The binder covered a surface of D-aminoacyl-tRNA deacylase from Shewanella sp. made up of an exposed strand edge, the hydrophobic sheet face beside it, and a short helical turn with its neighbouring loops. All structures were computed, and effects on binding were likewise judged in silico, with nothing measured.

Target: MIALIQRVSRASVVVDNQTIGAIDKGLLVLLGVEREDNREKMEKLATKVMSYRVFSDENGKMNLNLTQAGGSLLVVSQFTLAADTGRGLRPSFSGAGTPEQALGLYEEFVAFCRAQGVTTETGQFGADMKVELVNDGPVTFNLQV

Starting binder: GDDDDEIVAEVSNTLTKADGEVVEQVSRATYVLNDDGDIVLKKEKTVTPFDSEDVQPIKVGGLVFLVATPSASDAKLKQSIVLKSF

Co-folded model of the target and the binder:
């Protein structure tokens, strides 16, 4: 399971010229579900995202995680993160999951983050989404489990 | 489906430098669903206004994202991600 995270001062998802999800300070999470993914990998990745120390403390050092910084999550399903690029350089690469698997684990990821007390906004799975953000840094990491 | 099997994703990066200069970079990727149900990258095109002083590119699934170098501390990165199905 793949999470491409970006630290944002703001982010939003627009579908049919309407904003359907938005956050201020937090992380934009582009979530890629892979064929071999399951609930255990989803929980490990969500925990890693919320625990990743990318927010500045009072001394300007990246020592705070999302919860300590009081940030929100905007979680967007992005299957292209798991796409096979055809290079053969990733023999252990498991490929993208099916739409049903991706939807299920995406919904469970969001529910898990909310159960931890994190404000979590979403895109619309399967829609033509325009995701807009201001990367605060920029700070960008590609996380995998 | 012939043309209905293609999926297009685009990342638009707008970097505003400290002096107010705006640099734009766009990456576009086309994907197909093969007979085994795998999503495969078919095409990629990148317009990279690459400046090693300000940002470095990372590539994920055929799309280009930007990471700031230390010298780009006042830069603001604005991203737009568009996912289409045909």
């Amino acid at each position: 399971m793949i999470a491409l995270i970006q630290r944002v001062s703001r982010a939003s998802v627009v579908v049919d010229n309407q904003t359907i999800g938005a956050i201020d300070k937090g992380l934009l999470v582009l979530l890629g579900v892979e064929r071999e993914d399951n609930r255990e990998k989803m929980e490990k990745l969500a925990t890693k995202v919320m625990s990743y120390r990318v927010f500045s403390d009072e001394n300007g050092k990246m020592n705070l995680n999302l919860t300590q910084a009081g940030g929100s999550l905007l979680v967007v399903s992005q299957f292209t993160l798991a796409a096979d690029t055809g290079r053969g350089l990733r023999p252990s690469f498991s490929g993208a999951g099916t739409p049903e698997q991706a939807l299920g684990l995406y919904e469970e990821f969001v529910a898990f983050c909310r159960a931890q007390g994190v404000t979590t906004e979403t895109g619309q799975f399967g829609a033509d989404m325009k995701v807009e953000l201001v990367n605060d840094g920029p700070v960008t990491f590609n996380l995998q489990v | 489906g012939d043309d209905d099997d293609e999926i297009v994703a685009e990342v638009s990066n707008t970097l505003t430098k400290a002096d107010g200069e705006v640099v734009e970079q766009v990456s576009r990727a086309t994907y197909v669903l093969n007979d085994d149900g795998d999503i495969v990258l078919k095409k990629e095109k990148t317009v990279t206004p690459f400046d090693s002083e300000d940002v470095q590119p990372i590539k994920v699934g055929g799309l280009v994202f930007l990471v700031a170098t230390p010298s780009a501390s006042d830069a603001k990165l604005k991203q737009s991600i568009v996912l289409k199905s045909f």

At the start, the binder's sixth strand paired with the target strand running from M129 to N135, while its first three strands lay against the target around F79 to T85. Each mutant was built on the best design so far, called the incumbent.

The first mutant was A9D, in the binder's first strand, where alanine only grazed target Q78 and T80. For this variant, the interface with the target was predicted to bind better. The aspartate hydrogen-bonded to T80, probably using a polar partner that a methyl group could not. A9D became the incumbent.

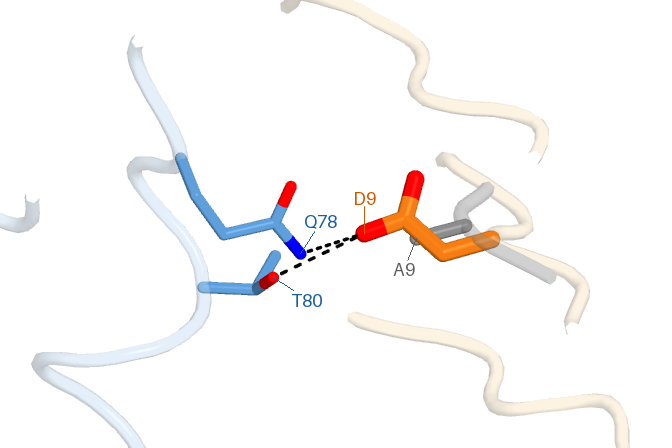
A9D beside target Q78 and T80, with the old side chain gray, the new one orange and target residues blue, as in all close-ups. In every panel, a dashed line is a polar contact in that particular model; the description keeps to bonds found in a majority of the models.

I39T+V60R changed the third and fourth strands, where I39 rested on target F79, A83 and A96, and V60 on target L81 and N142. The modelled interaction lost strength against the incumbent. Threonine kept F79 and traded the alanines for F93, while arginine added target L4. Both brought polarity to largely hydrophobic patches, so either could have been responsible.

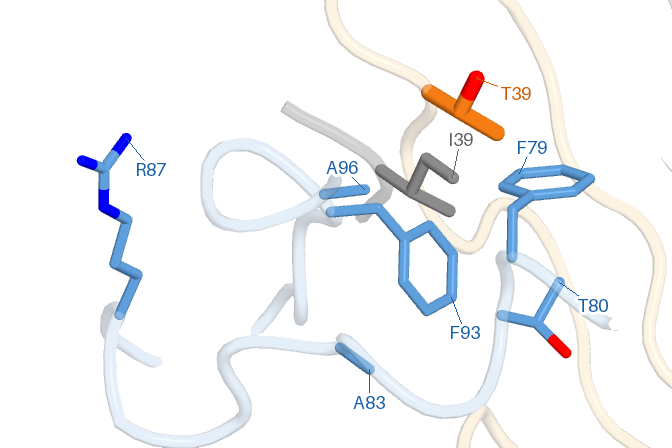
I39T with target F79, T80, A83, R87, F93 and A96.

V67I enlarged a fifth-strand residue that lay against target T140. This variant was expected to bind less strongly. Isoleucine found no new partner, and the binder's tail lost contacts with target G126 and D128, although the link to so distant a change was unclear.

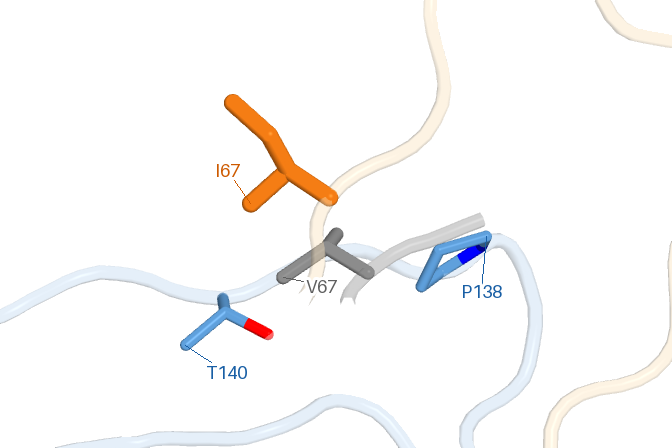
V67I near target P138 and T140.

L83A shortened a sixth-strand leucine that sat against target Q78 and M129. With it in place, the binder was predicted to underperform the incumbent by a wide margin. The backbone hydrogen bond to M129 survived but the side-chain packing vanished, suggesting that strand pairing alone was not enough here.

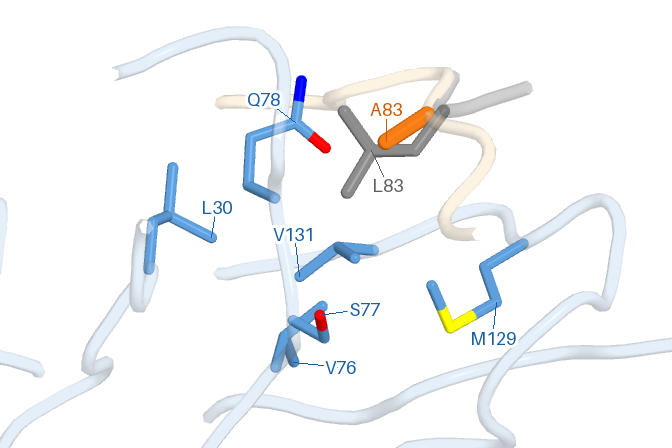
L83A among target L30, V76, S77, Q78, M129 and V131.

V67K replaced the valine touching target T140 with lysine. The computed interface bound better. Lysine only brushed target P138 and T140, while binder I81 gained packing against target V131 and binder K84 lost its salt bridge to target D128. These contacts did not clearly explain the gain. The incumbent now carried A9D+V67K.

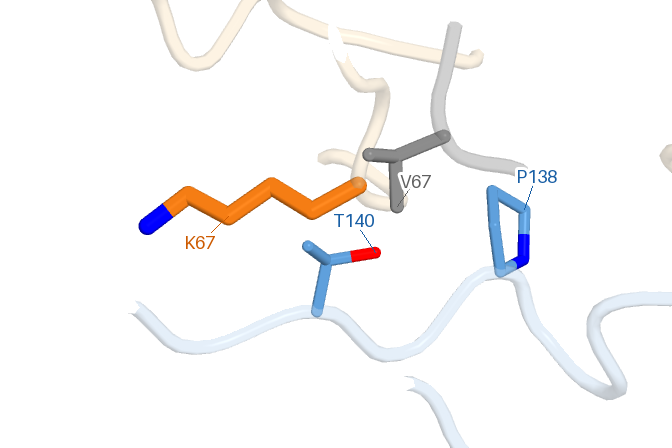
V67K near target P138 and T140.

L83A was tested again on this background, where the leucine still touched target Q78 and M129. The predicted interaction lost strength against the incumbent. Alanine again kept only the backbone bond, supporting the idea that this pocket needed a larger hydrophobic group.

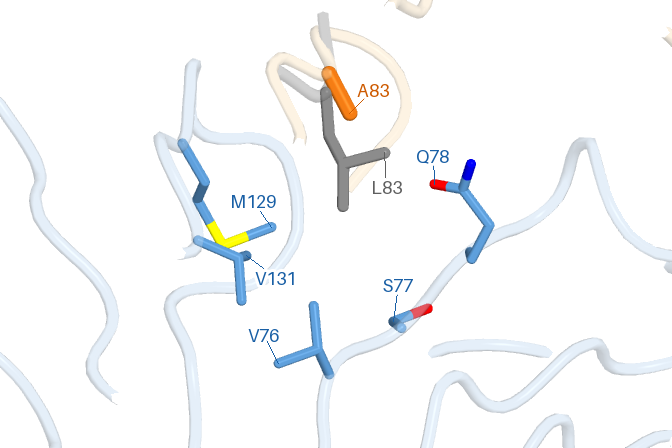
L83A with target V76, S77, Q78, M129 and V131.

Q79R altered a sixth-strand glutamine that hydrogen-bonded to target Q6 and both paired with and leaned on target L133. The variant was expected to bind far less strongly. The binder shifted, and arginine held no stable contact with the target. The long, charged side chain probably did not fit the glutamine's site.

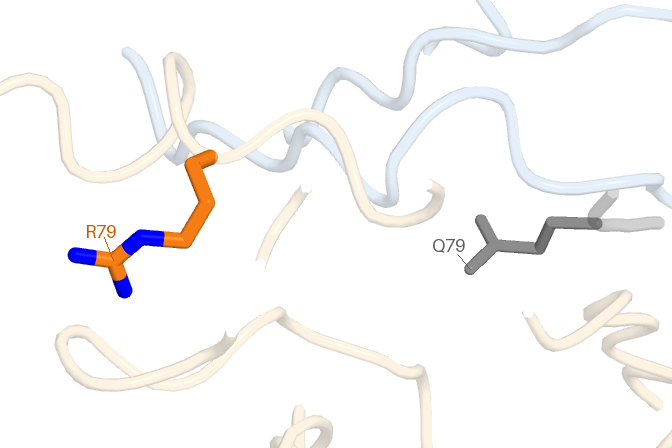
Q79R with the old binder laid onto the new pose and no target residue close enough to draw.

L77F came earlier in that strand, where leucine made a backbone pairing with target N135 and nestled against N135 and P138. With it in place, the modelled binder fell far short of the incumbent. Phenylalanine touched target G137 and P138 but lost N135 altogether, perhaps because a rigid ring could not sit where the branched chain had.

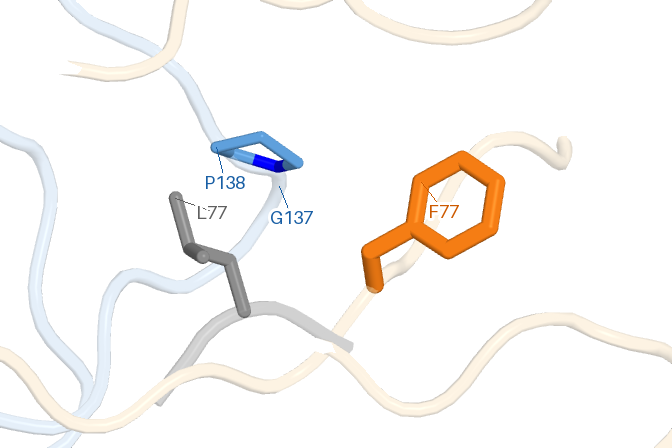
L77F near target G137 and P138, with the old binder laid onto the new pose.

Q79K put lysine in place of the glutamine that engaged target Q6 and L133. The interface was predicted to bind far worse. Lysine kept those contacts and added a hydrogen bond to target N135, so its own contacts did not explain the drop. Binder A68 lost its backbone bond to target P138, and a partly buried positive charge may have been costly.

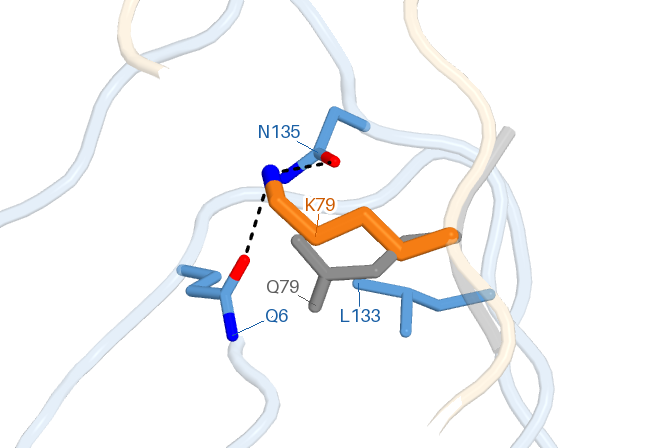
Q79K with target Q6, L133 and N135.

L83F offered a ring to the site where leucine met target Q78 and M129. The computed interaction kept about the strength of the incumbent. Phenylalanine also reached target L30, V76 and V131, while binder I81 lost its packing against target L133. The pocket apparently tolerated extra bulk without rewarding it, and leucine stayed.

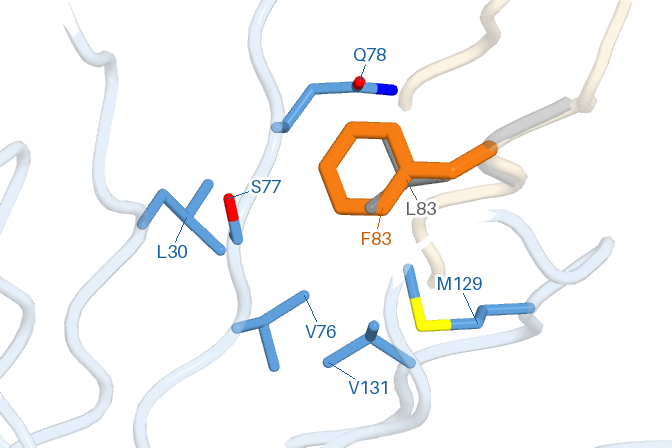
L83F among target L30, V76, S77, Q78, M129 and V131.

K84Y changed a lysine in the binder's tail that lay along target D128. This variant was expected to bind less strongly. Tyrosine still touched D128, but the loss of a positive charge beside that acid may have mattered.

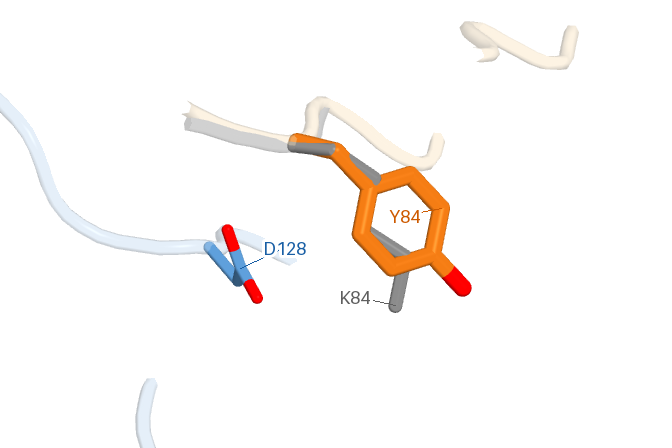
K84Y beside target D128.

V40R replaced a third-strand valine that scarcely reached target D84. With it in place, the binder was predicted to roughly match the incumbent. Arginine remained just as marginal and formed no salt bridge, which probably explained the indifference. It was not kept.

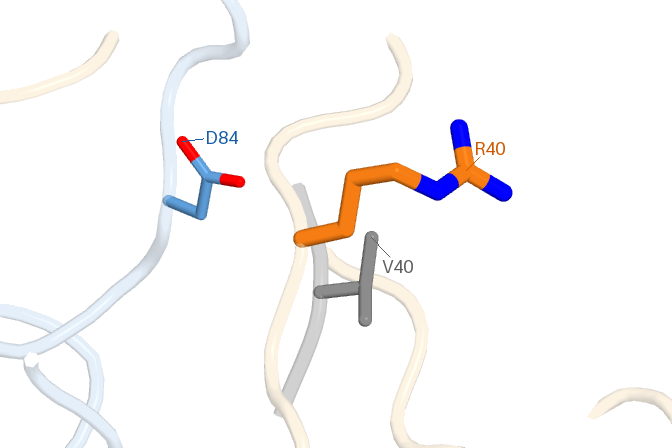
V40R beside target D84.

S80Y+L83Y changed a sixth-strand serine that skimmed target K130 and V131, along with the leucine against target Q78 and M129. The modelled interface bound far worse. Y80 lay against target K130 and E132, while Y83 reached target L30, V76 and V131 but lost its packing with M129. Since phenylalanine had been tolerated, a buried hydroxyl at 83 was a plausible cause, though Y80 could not be excluded.

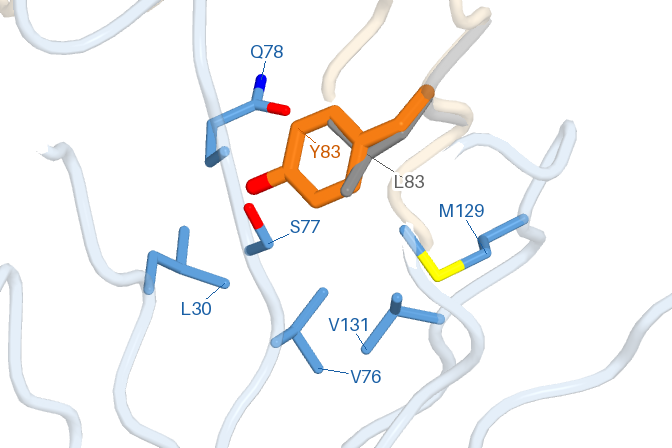
L83Y among target L30, V76, S77, Q78, M129 and V131.

L41Q+I81F combined a third-strand position, backbone-bonded to target D84, with a sixth-strand isoleucine touching target V131 and L133. The predicted interaction lost much strength against the incumbent. Both backbone pairings held, and F81 extended to target L28 and L30. The ring may have crowded the sheet, but its effect could not be separated from the glutamine's.

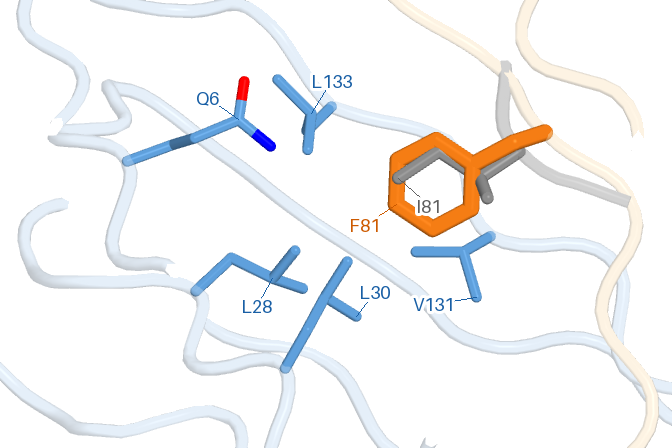
I81F with target Q6, L28, L30, V131 and L133.

L77F+L83M replaced the leucine against target N135 and P138 and the one against target Q78 and M129. The variant was expected to bind far less strongly. Methionine added target V76 and V131, while F77 kept the backbone bond to N135 this time but again lost the packing. L77F alone had produced a large drop, so little could be concluded about methionine.

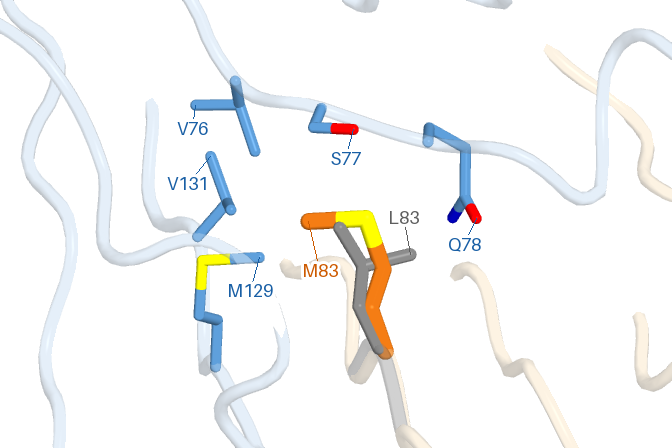
L83M with target V76, S77, Q78, M129 and V131.

Q79Y+S80L changed the glutamine engaging target Q6 and L133 and the serine skimming target K130 and V131. With both in place, the computed binder greatly underperformed the incumbent. Tyrosine bonded to Q6 and touched target N135 but gave up L133, and leucine made only glancing contact. The broken strand pairing at 79 was the likelier cause, though it was not isolated.

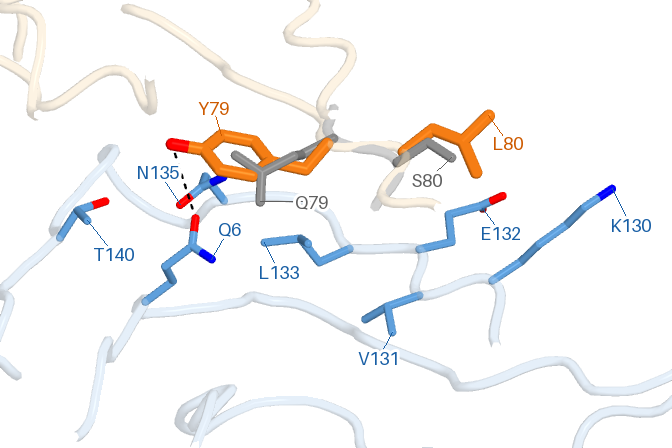
Q79Y+S80L with target Q6, K130, V131, E132, L133, N135 and T140.

A75L+S80V altered a loop alanine that grazed target G137, together with the serine near target K130 and V131. The interface was predicted to bind better. L75 made a backbone hydrogen bond with G137, and V80 settled against target K130 and E132. The new bond may have extended the pairing, and valine generally favors strands, but neither change was tested alone. Both joined the incumbent.

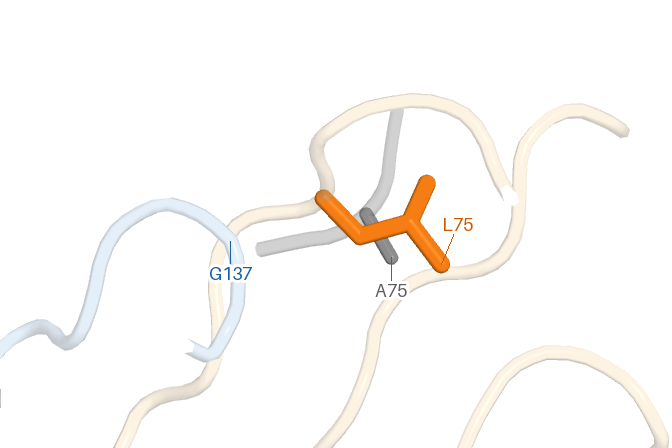
A75L beside target G137.

V82S changed a sixth-strand valine that only just met target M129. The modelled interaction kept about the strength of the incumbent. Serine brushed target M129 and K130, suggesting that this side chain contributed little either way. Valine stayed.

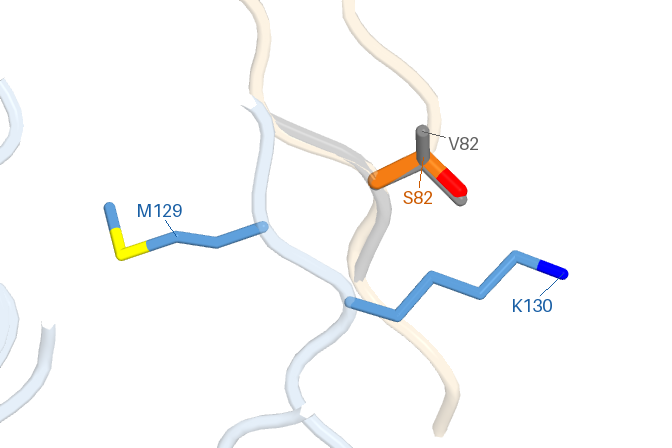
V82S near target M129 and K130.

D38S replaced a third-strand aspartate that had no stable target contact in the incumbent. The variant was expected to bind about as strongly. Serine only grazed target R35. The aspartate's salt bridge to R35 in the starting model had already gone, so there was probably little to lose. The change was not kept.

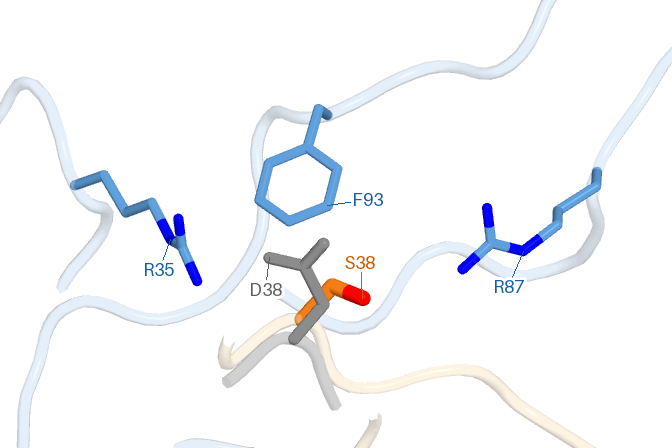
D38S with target R35, R87 and F93.

The best design overall was A9D+V67K+A75L+S80V, with a confidently modelled interface and predicted binding far better than the start.

Final binder: GDDDDEIVDEVSNTLTKADGEVVEQVSRATYVLNDDGDIVLKKEKTVTPFDSEDVQPIKVGGLVFLKATPSASDLKLKQVIVLKSF

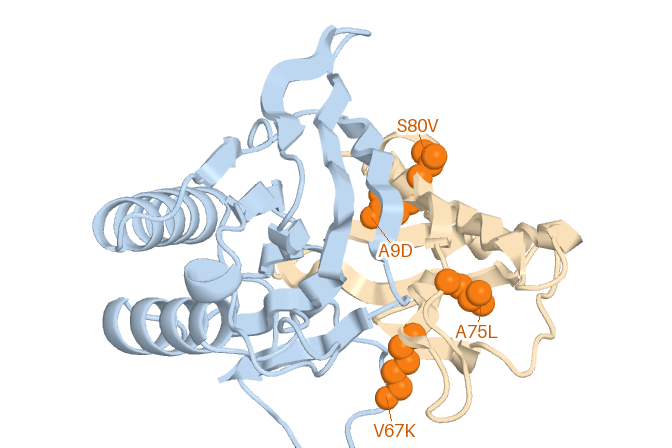
The final complex, with the target pale blue, the binder pale orange and side chains that differ from the start as orange spheres.

For this target, the predictions favored a binder strand paired along target M129 to N135, with a further backbone bond to G137. On that strand they favored leucine at 77 against target N135 and P138, neutral glutamine at 79 facing target Q6, and leucine or phenylalanine at 83 by target Q78 and M129. Isoleucine at 81 remained the best-supported choice, though it was only changed in a pair. Elsewhere they favored aspartate at binder 9 for target T80, lysine at 84 beside target D128, lysine at 67 for unclear reasons, and L75 together with V80.

The predictions argued against alanine at binder 83, a positive charge at 79, phenylalanine at 77, isoleucine at 67 and tyrosine at 84. Less certainly, they disfavored polar residues at 39 and 60 and tyrosines at 80 and 83. Binder positions 38, 40 and 82 tolerated the changes tried. Extra contacts from a larger side chain were no guarantee of stronger predicted binding.